The target was a PemK/MazF family toxin from a type II toxin-antitoxin system.

Target sequence: MKSSESPRRGEIWHANTGGKRHSVVIISLDARNTSERVTSVLAVPFGSYGSPGPTSKRMEPGETGLPQASFPKAHFISVIEKKDLVERLPRRLSQSQMRELVAMVNRAIDPDAPYDDK

Starting nanobody (VHH) binder, numbered sequentially along the chain: QVQLQESGGGLVQPGGSLRLSCAASGFTSTNIISYWVRQAPEKGLEWVSTISRDSSKIYYADSVKGRFTVSRDNAKNTLYLQMNSLKPEDAAQYYCAKMVPLSDDSFEEYRGQGTQVTVSS

In silico complex, binder last:
């Protein structure tokens, strides 16, 4: 990926893996995103279906620039190869939207959860 | 095969109006999201407006609310965008698009060749 087209934190992209498109938001730090040595980013995919809850929130087209209401799926945080990011959308999440998204990721992995040793 | 064909673009003065049309054929799915996107030179693809199959869910980007109206005629399999009070920043290639969501949260997207809208005095 050319440096001028490197992904940036908070950007929304269409990714293409196996001939299928996904909408994702980049959550990794820009040091990783712009590195020439690292070939991947961390991202949260959007789904078309879902319910609001501790790890998901309905986001409207006006918030994301996606053509329909979408649900970021914090449990599905994943590594995406930079070469599979095929189309940058013009909308970028605000800092407050990113804080809320990261909070959902934290709830999905809960850094304070006890081990359940029954 | 799936086809989308836009028409109705052209040159218009600021404050003017245009009506874009999009003829669709070859779609067999009933779960289709229809929308308009636009792209100005050296810019990303900007979502403009969405309409559901029964026209019960309609959305607009903040930049076009109150000026643009999306509609559809299902008998003609045609999507429309009425653009009023056009501004220079509305100048772009306008694409009609359809999204077919899949069960694994991926989607198929279909996009026409686009129609050019130019706004100048």
């Amino acid at each position: 990926m050319k440096s001028s087209e490197s992904p940036r934190r908070g950007e929304i992209w269409h990714a293409n893996t196996g001939g299928k498109r996904h909408s994702v938001v980049i959550i990794s730090l820009d040091a990783r995103n712009t590195s020439e040595r690292v070939t991947s980013v961390l991202a949260v995919p959007f789904g078309s279906y879902g319910s609001p809850g501790p790890t998901s929130k309905r986001m409207e087209p006006g918030e994301t620039g996606l053509p329909q209401a979408s649900f970021p799926k914090a449990h599905f945080i994943s590594v995406i190869e930079k070469k599979d990011l095929v189309e940058r959308l013009p909308r970028r999440l605000s800092q407050s939207q990113m804080r809320e998204l990261v909070a959902m990721v934290n709830r999905a992995i809960d850094p304070d959860a006890p081990y359940d040793d029954k | 095969q799936v086809q989308l064909q836009e028409s109705g673009g052209g040159l218009v003065q600021p404050g003017g109006s245009l009506r874009l049309s999009c003829a669709a054929s070859g779609f067999t799915s009933t779960n289709i999201i229809s929308y308009w996107v636009r792209q100005a030179p050296e810019k990303g693809l900007e979502w403009v407006s969405t309409i559901s199959r029964d026209s019960s869910k309609i959305y607009y980007a903040d930049s076009v609310k109150g000026r643009f109206t999306v509609s559809r005629d299902n008998a003609k399999n045609t999507l429309y965008l009425q653009m009023n009070s056009l501004k220079p920043e509305d100048a772009a290639q306008y694409y009609c698009a359809k999204m077919v969501p899949l069960s694994d949260d991926s989607f198929e997207e279909y996009r026409g060749q686009g129609t050019q809208v130019t706004v100048s005095s």

All structures and binding outcomes here are predictions, with no experimental measurements behind them.

## Mutant 1: I33H

The I33H mutant was predicted to bind the target far less strongly than the starting design. In the binder's CDR1, I33 had only grazed target P67 and Q68, yet with histidine no reliable complex emerged. Such light contacts did not explain so large a loss.

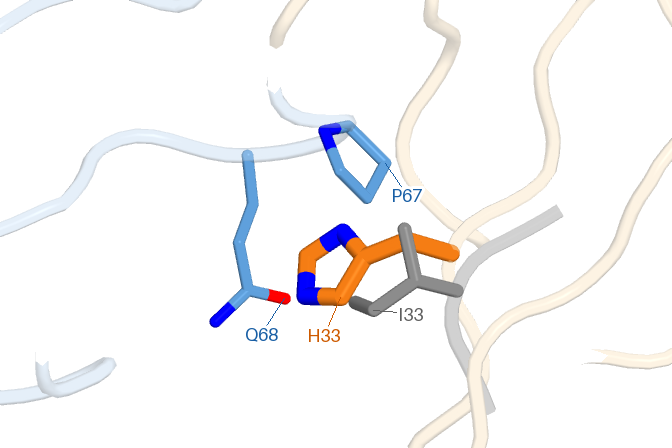
I33H beside target P67 and Q68, with the old side chain gray, the new one orange and target residues blue. Only one of the repeated predictions is pictured each time, with dashes for its possible hydrogen bonds; only those that persist from model to model count as bonds in the text.

## Mutant 2: F107D

Bearing F107D, the binder was expected to bind much more weakly than the starting design. Its CDR3 residue F107 had rested against target H14, R21 and H22 and shared a backbone hydrogen bond with R21. The mutant could not be placed with confidence, plausibly because a small, charged aspartate could not cover the same surface as the ring.

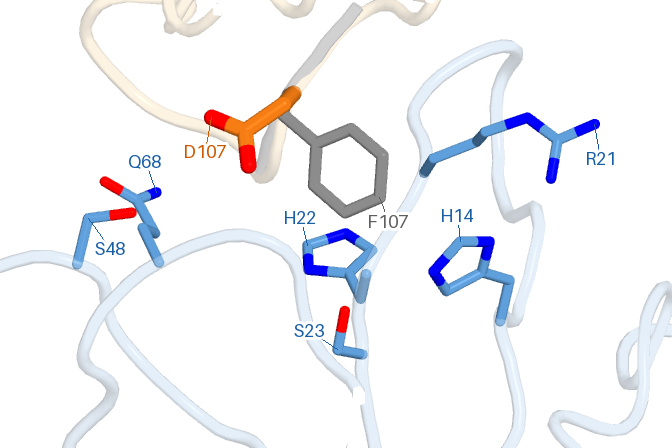
F107D laid onto the earlier design's pose, near target H14, R21 and H22.

## Mutant 3: I33S

Introduced into the starting design, I33S sharply loosened predicted binding and left the binding mode uncertain. As both histidine and serine failed, the binder may need isoleucine's hydrophobic shape beside target P67, or to support its own loops.

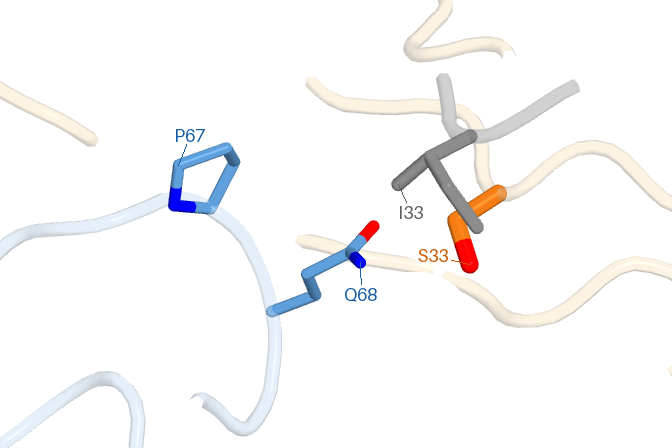
I33S next to target P67 and Q68.

## Mutant 4: P101L

By the model's reckoning, P101L was a stronger binder than the starting design, and it became the current lead. The CDR3 proline had brushed target S48, Y49 and Q68, whereas leucine packed against Q68. Hydrogen bonds appeared from binder Y59 to target R58 and from binder D105 to the target S48 backbone, while binder E46 left target P90. Replacing the rigid proline may have let the loop settle more favorably.

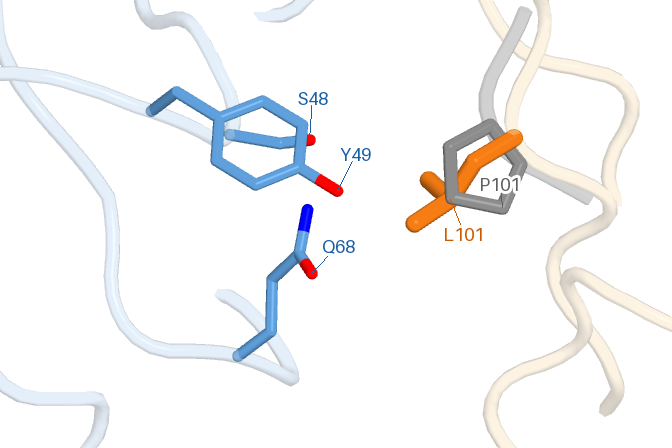
P101L with target S48, Y49 and Q68.

## Mutant 5: Y35F and S106A

With Y35F and S106A, predicted binding improved, and both were carried forward. Each removed a hydroxyl: F35 in CDR1 stayed against target P67, while A106 in CDR3 kept target K20 but lost H22. Binder D104 gained packing against target G47 and hydrogen bonds from its backbone to target S48. Binder I33 and L101 drew back from target Q68, and the bond from binder Y59 to target R58 disappeared. A better-seated CDR3 could explain the gain, but neither substitution could be credited alone.

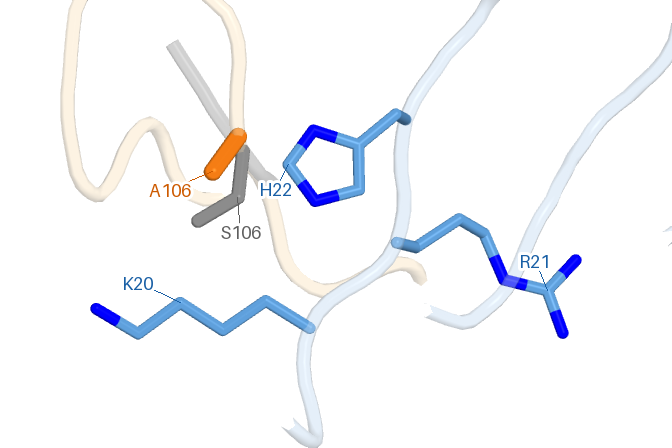
S106A beside target K20, R21 and H22.

## Mutant 6: F35Y and A106E

Together, F35Y and A106E seemed not to matter for predicted binding, and the current lead was kept. Binder Y35 met target P67 as phenylalanine had, and binder E106 reached target H22 as well as K20. Binder D105 traded a backbone hydrogen bond to target H22 for packing. The glutamate formed no salt bridge with the nearby lysine, perhaps explaining why its charge brought no evident benefit.

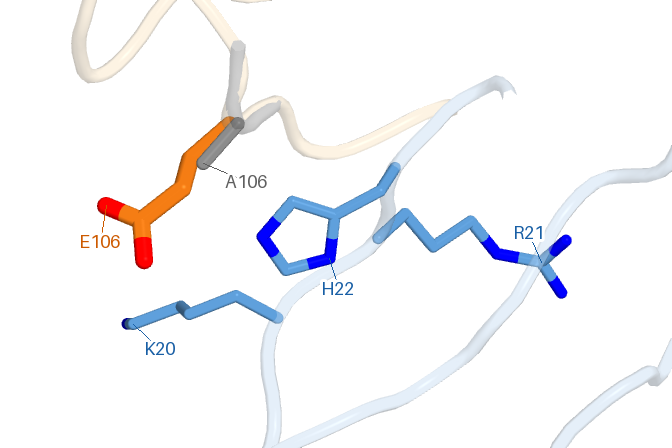
A106E with target K20, R21 and H22.

## Mutant 7: L101K and F107L

The mutant carrying L101K and F107L was predicted to bind far less strongly than the current lead, and it gave no dependable pose. Binder L101 had only skimmed target S48 and Q68, whereas F107 had lain against target H14, R21 and H22. Losing the aromatic ring was a likely cause, given F107D, but the added lysine could not be excluded.

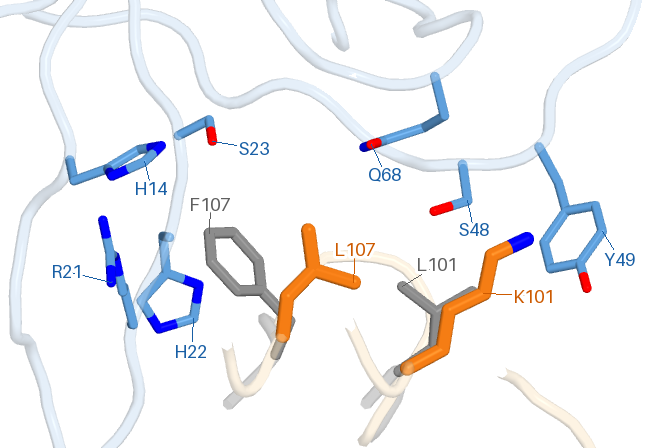
F107L and L101K among target H14, R21, H22, S48 and Q68.

## Mutant 8: F35S and L102V

Bearing F35S and L102V, the binder was expected to bind much more weakly than the current lead. Its F35 had contacted target P67, and its CDR3 residue L102 had contacted target K20. The mutant had no convincing placement. Both side chains shrank, so lost hydrophobic packing at either site could have been responsible.

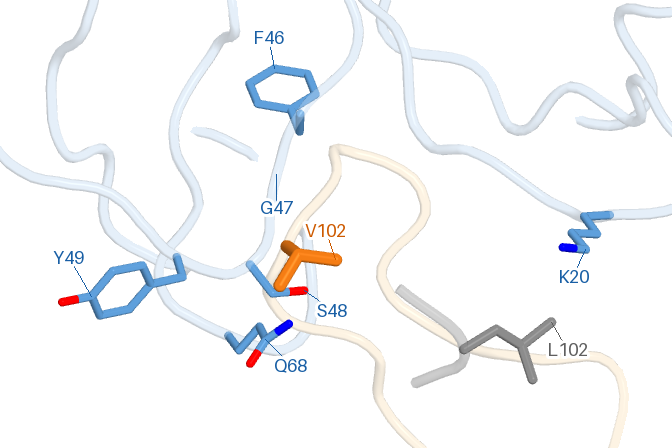
L102V laid onto the earlier design's pose, near target K20, F46, G47 and S48.

## Mutant 9: F35L

Engineered into the current lead, F35L greatly loosened modelled binding. Leucine still touched target P67, and binder I33 and Y59 even gained contact with target Q68, so the contacts did not account for the drop. Proline often stacks well against a flat aromatic ring, which leucine may have been unable to imitate.

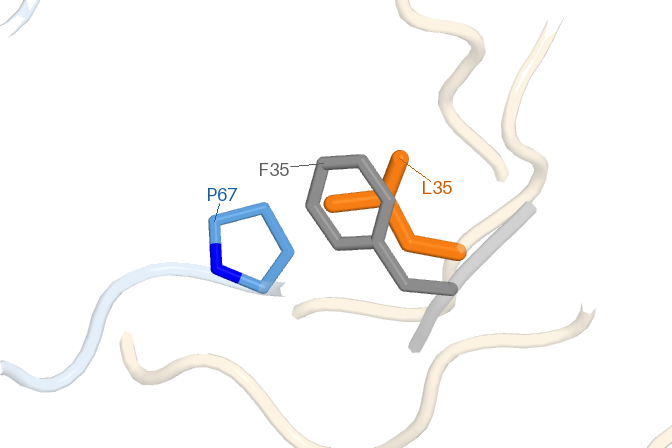
F35L against target P67.

## Mutant 10: L102F and D104Q

By the model's reckoning, L102F with D104Q made a far weaker binder than the current lead, with no trustworthy pose. Binder L102 had leaned on target K20. Binder D104 had packed against target G47, hydrogen-bonded with S48 and Y49, and formed a salt bridge with K73. The longer, neutral glutamine probably disrupted this network, although the bulkier F102 may also have contributed.

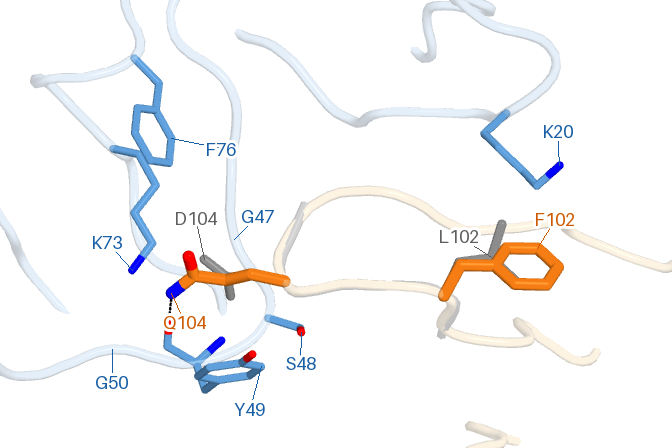
D104Q and L102F with target K20, G47, S48, Y49 and K73.

## Mutant 11: E109W

With E109W, predicted binding fell far below that of the current lead. The CDR3 glutamate had hardly reached target H14 and R21, whereas tryptophan packed against both, and binder R111 no longer sat close to the like-charged target R21. These apparently favorable changes left the loss unexplained.

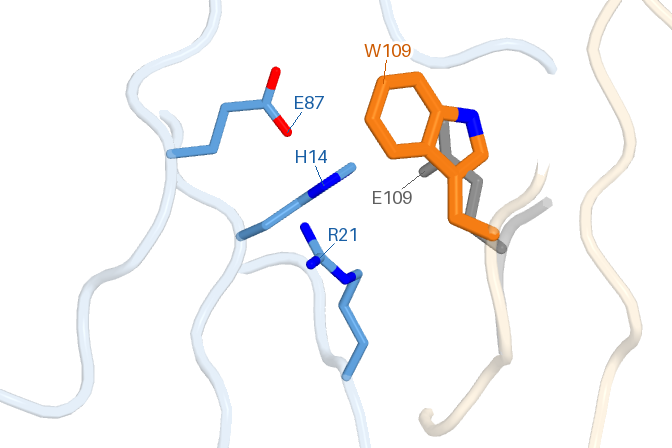
E109W near target H14, R21 and E87.

## Mutant 12: M99R and D105T

Together, M99R and D105T seemed to help predicted binding, and this CDR3 double mutant became the current lead. Binder R99 kept methionine's contact with target P67 and added a hydrogen bond to target H14, as suits a long side chain with a polar tip. Binder T105 exchanged aspartate's backbone hydrogen bond to target H22 for packing against target P45 and F76, a nonpolar patch that plausibly favored threonine's methyl group. Binder I33 and A106 also gained packing against target P67 and H22, respectively. Neither substitution was tested alone.

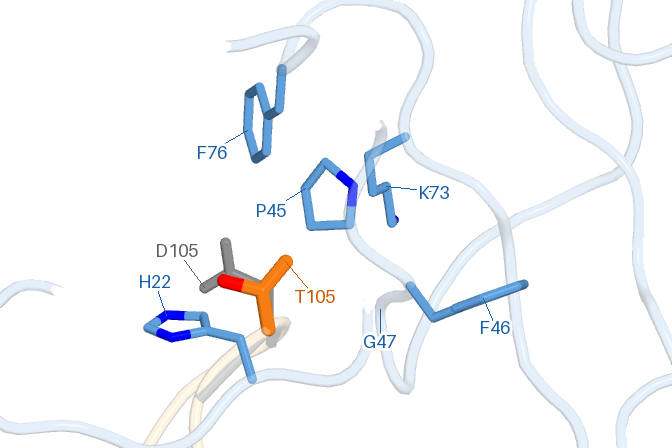
D105T with target H22, P45, K73 and F76.

## Mutant 13: F35Y and A106S

The mutant carrying F35Y and A106S was predicted to bind about as strongly as the current lead, which was retained. Binder Y35 stayed on target P67, S106 touched target K20 but not H22, and binder R99 gained hydrogen bonds to target S23 and Q68. This pair reversed the substitutions of mutant 5, so their earlier benefit apparently depended on the surrounding sequence.

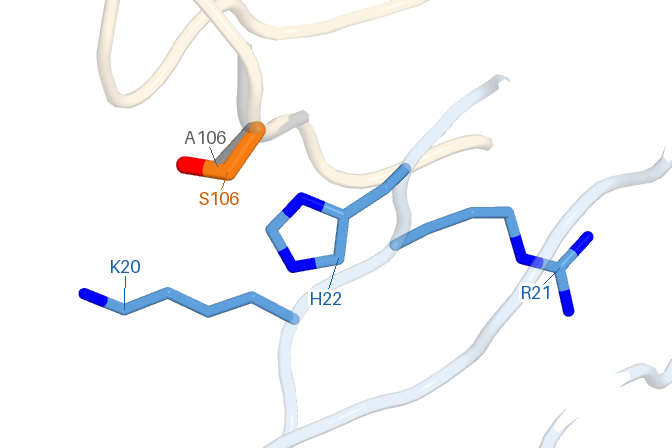
A106S beside target K20, R21 and H22.

## Mutant 14: T50M and A106S

Bearing T50M and A106S, the binder was expected to bind far less strongly than the current lead. In CDR2, M50 still packed against target P67 but lacked threonine's hydrogen bond to its backbone. Binder S106 kept alanine's contacts with target K20 and H22. Since serine had been tolerated in mutant 13, T50M was the likelier cause, though it was not isolated.

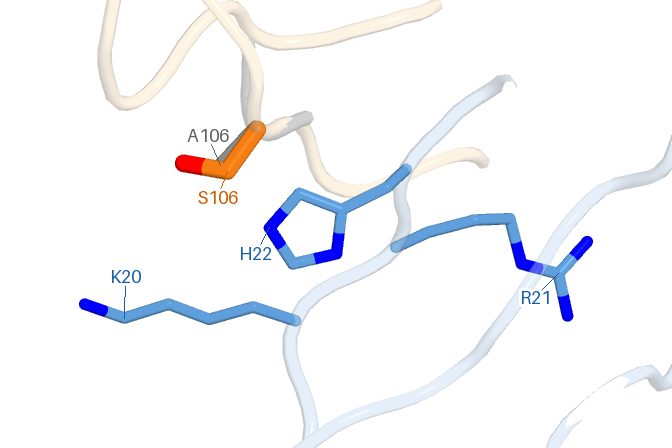
A106S with target K20, R21 and H22.

## Mutant 15: A106W

Placed in the current lead, A106W loosened computed binding. Tryptophan added target T17 and R21 to alanine's contacts with K20 and H22, while binder I33 shifted from target P67 to Q68. The large ring may have nudged the binder out of its preferred seating.

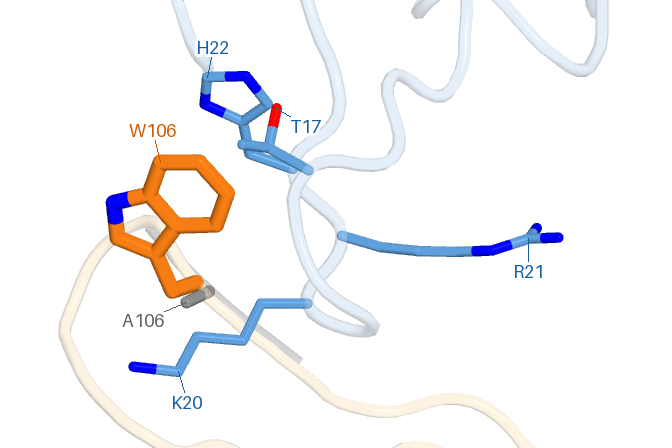
A106W among target T17, K20, R21 and H22.

## Mutant 16: F35R

By the model's reckoning, F35R was a much weaker binder than the current lead, and no reliable complex was obtained. A flexible, charged side chain replaced the ring that had rested on target P67. As with leucine and serine, the result was consistent with a need for an aromatic residue at binder position 35.

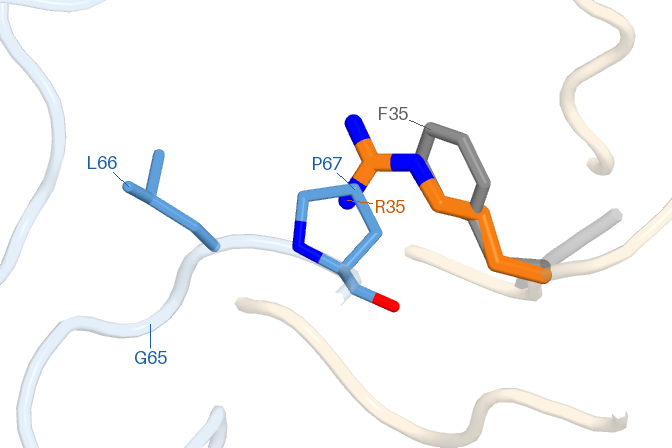
F35R laid onto the earlier design's pose, beside target G65, L66 and P67.

## Final design and target preferences

Mutant 12 was the best design overall. It carried Y35F, M99R, P101L, D105T and S106A, and was predicted to bind far more strongly than the starting design, with a confidently modelled interface.

Final sequence: QVQLQESGGGLVQPGGSLRLSCAASGFTSTNIISFWVRQAPEKGLEWVSTISRDSSKIYYADSVKGRFTVSRDNAKNTLYLQMNSLKPEDAAQYYCAKRVLLSDTAFEEYRGQGTQVTVSS

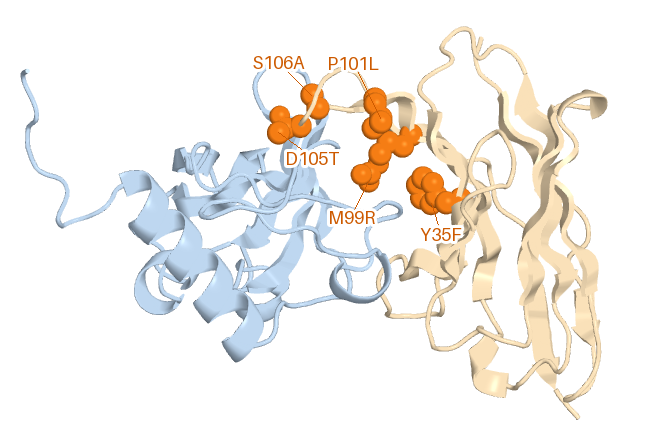
The final complex, with the target pale blue, the binder pale orange and side chains that differ from the start as orange spheres.

The predictions favored surrounding target P67 with an isoleucine at binder position 33, phenylalanine or tyrosine at 35, and probably a hydrogen-bonding threonine at 50. Binder W47 and Y59 extended this patch to target P61, while binder N31 hydrogen-bonded to target Y49 and binder R111 formed a salt bridge with target E87, although none of these was varied.

In CDR3, the predictions favored the aromatic F107 against target H14, R21 and H22, and leucine over proline at 101. Paired substitutions supported, less directly, an acidic D104 by target S48, Y49 and K73, L102 against target K20, and R99 with T105 to reach target H14, P45 and F76. Binder position 106 accepted alanine, serine or glutamate in the combinations tested.

The changes to avoid, according to the predictions, were polar residues at binder position 33, loss of the aromatic ring at 35 or 107, and tryptophan at 106 or 109, where added contacts came with weaker modelled binding.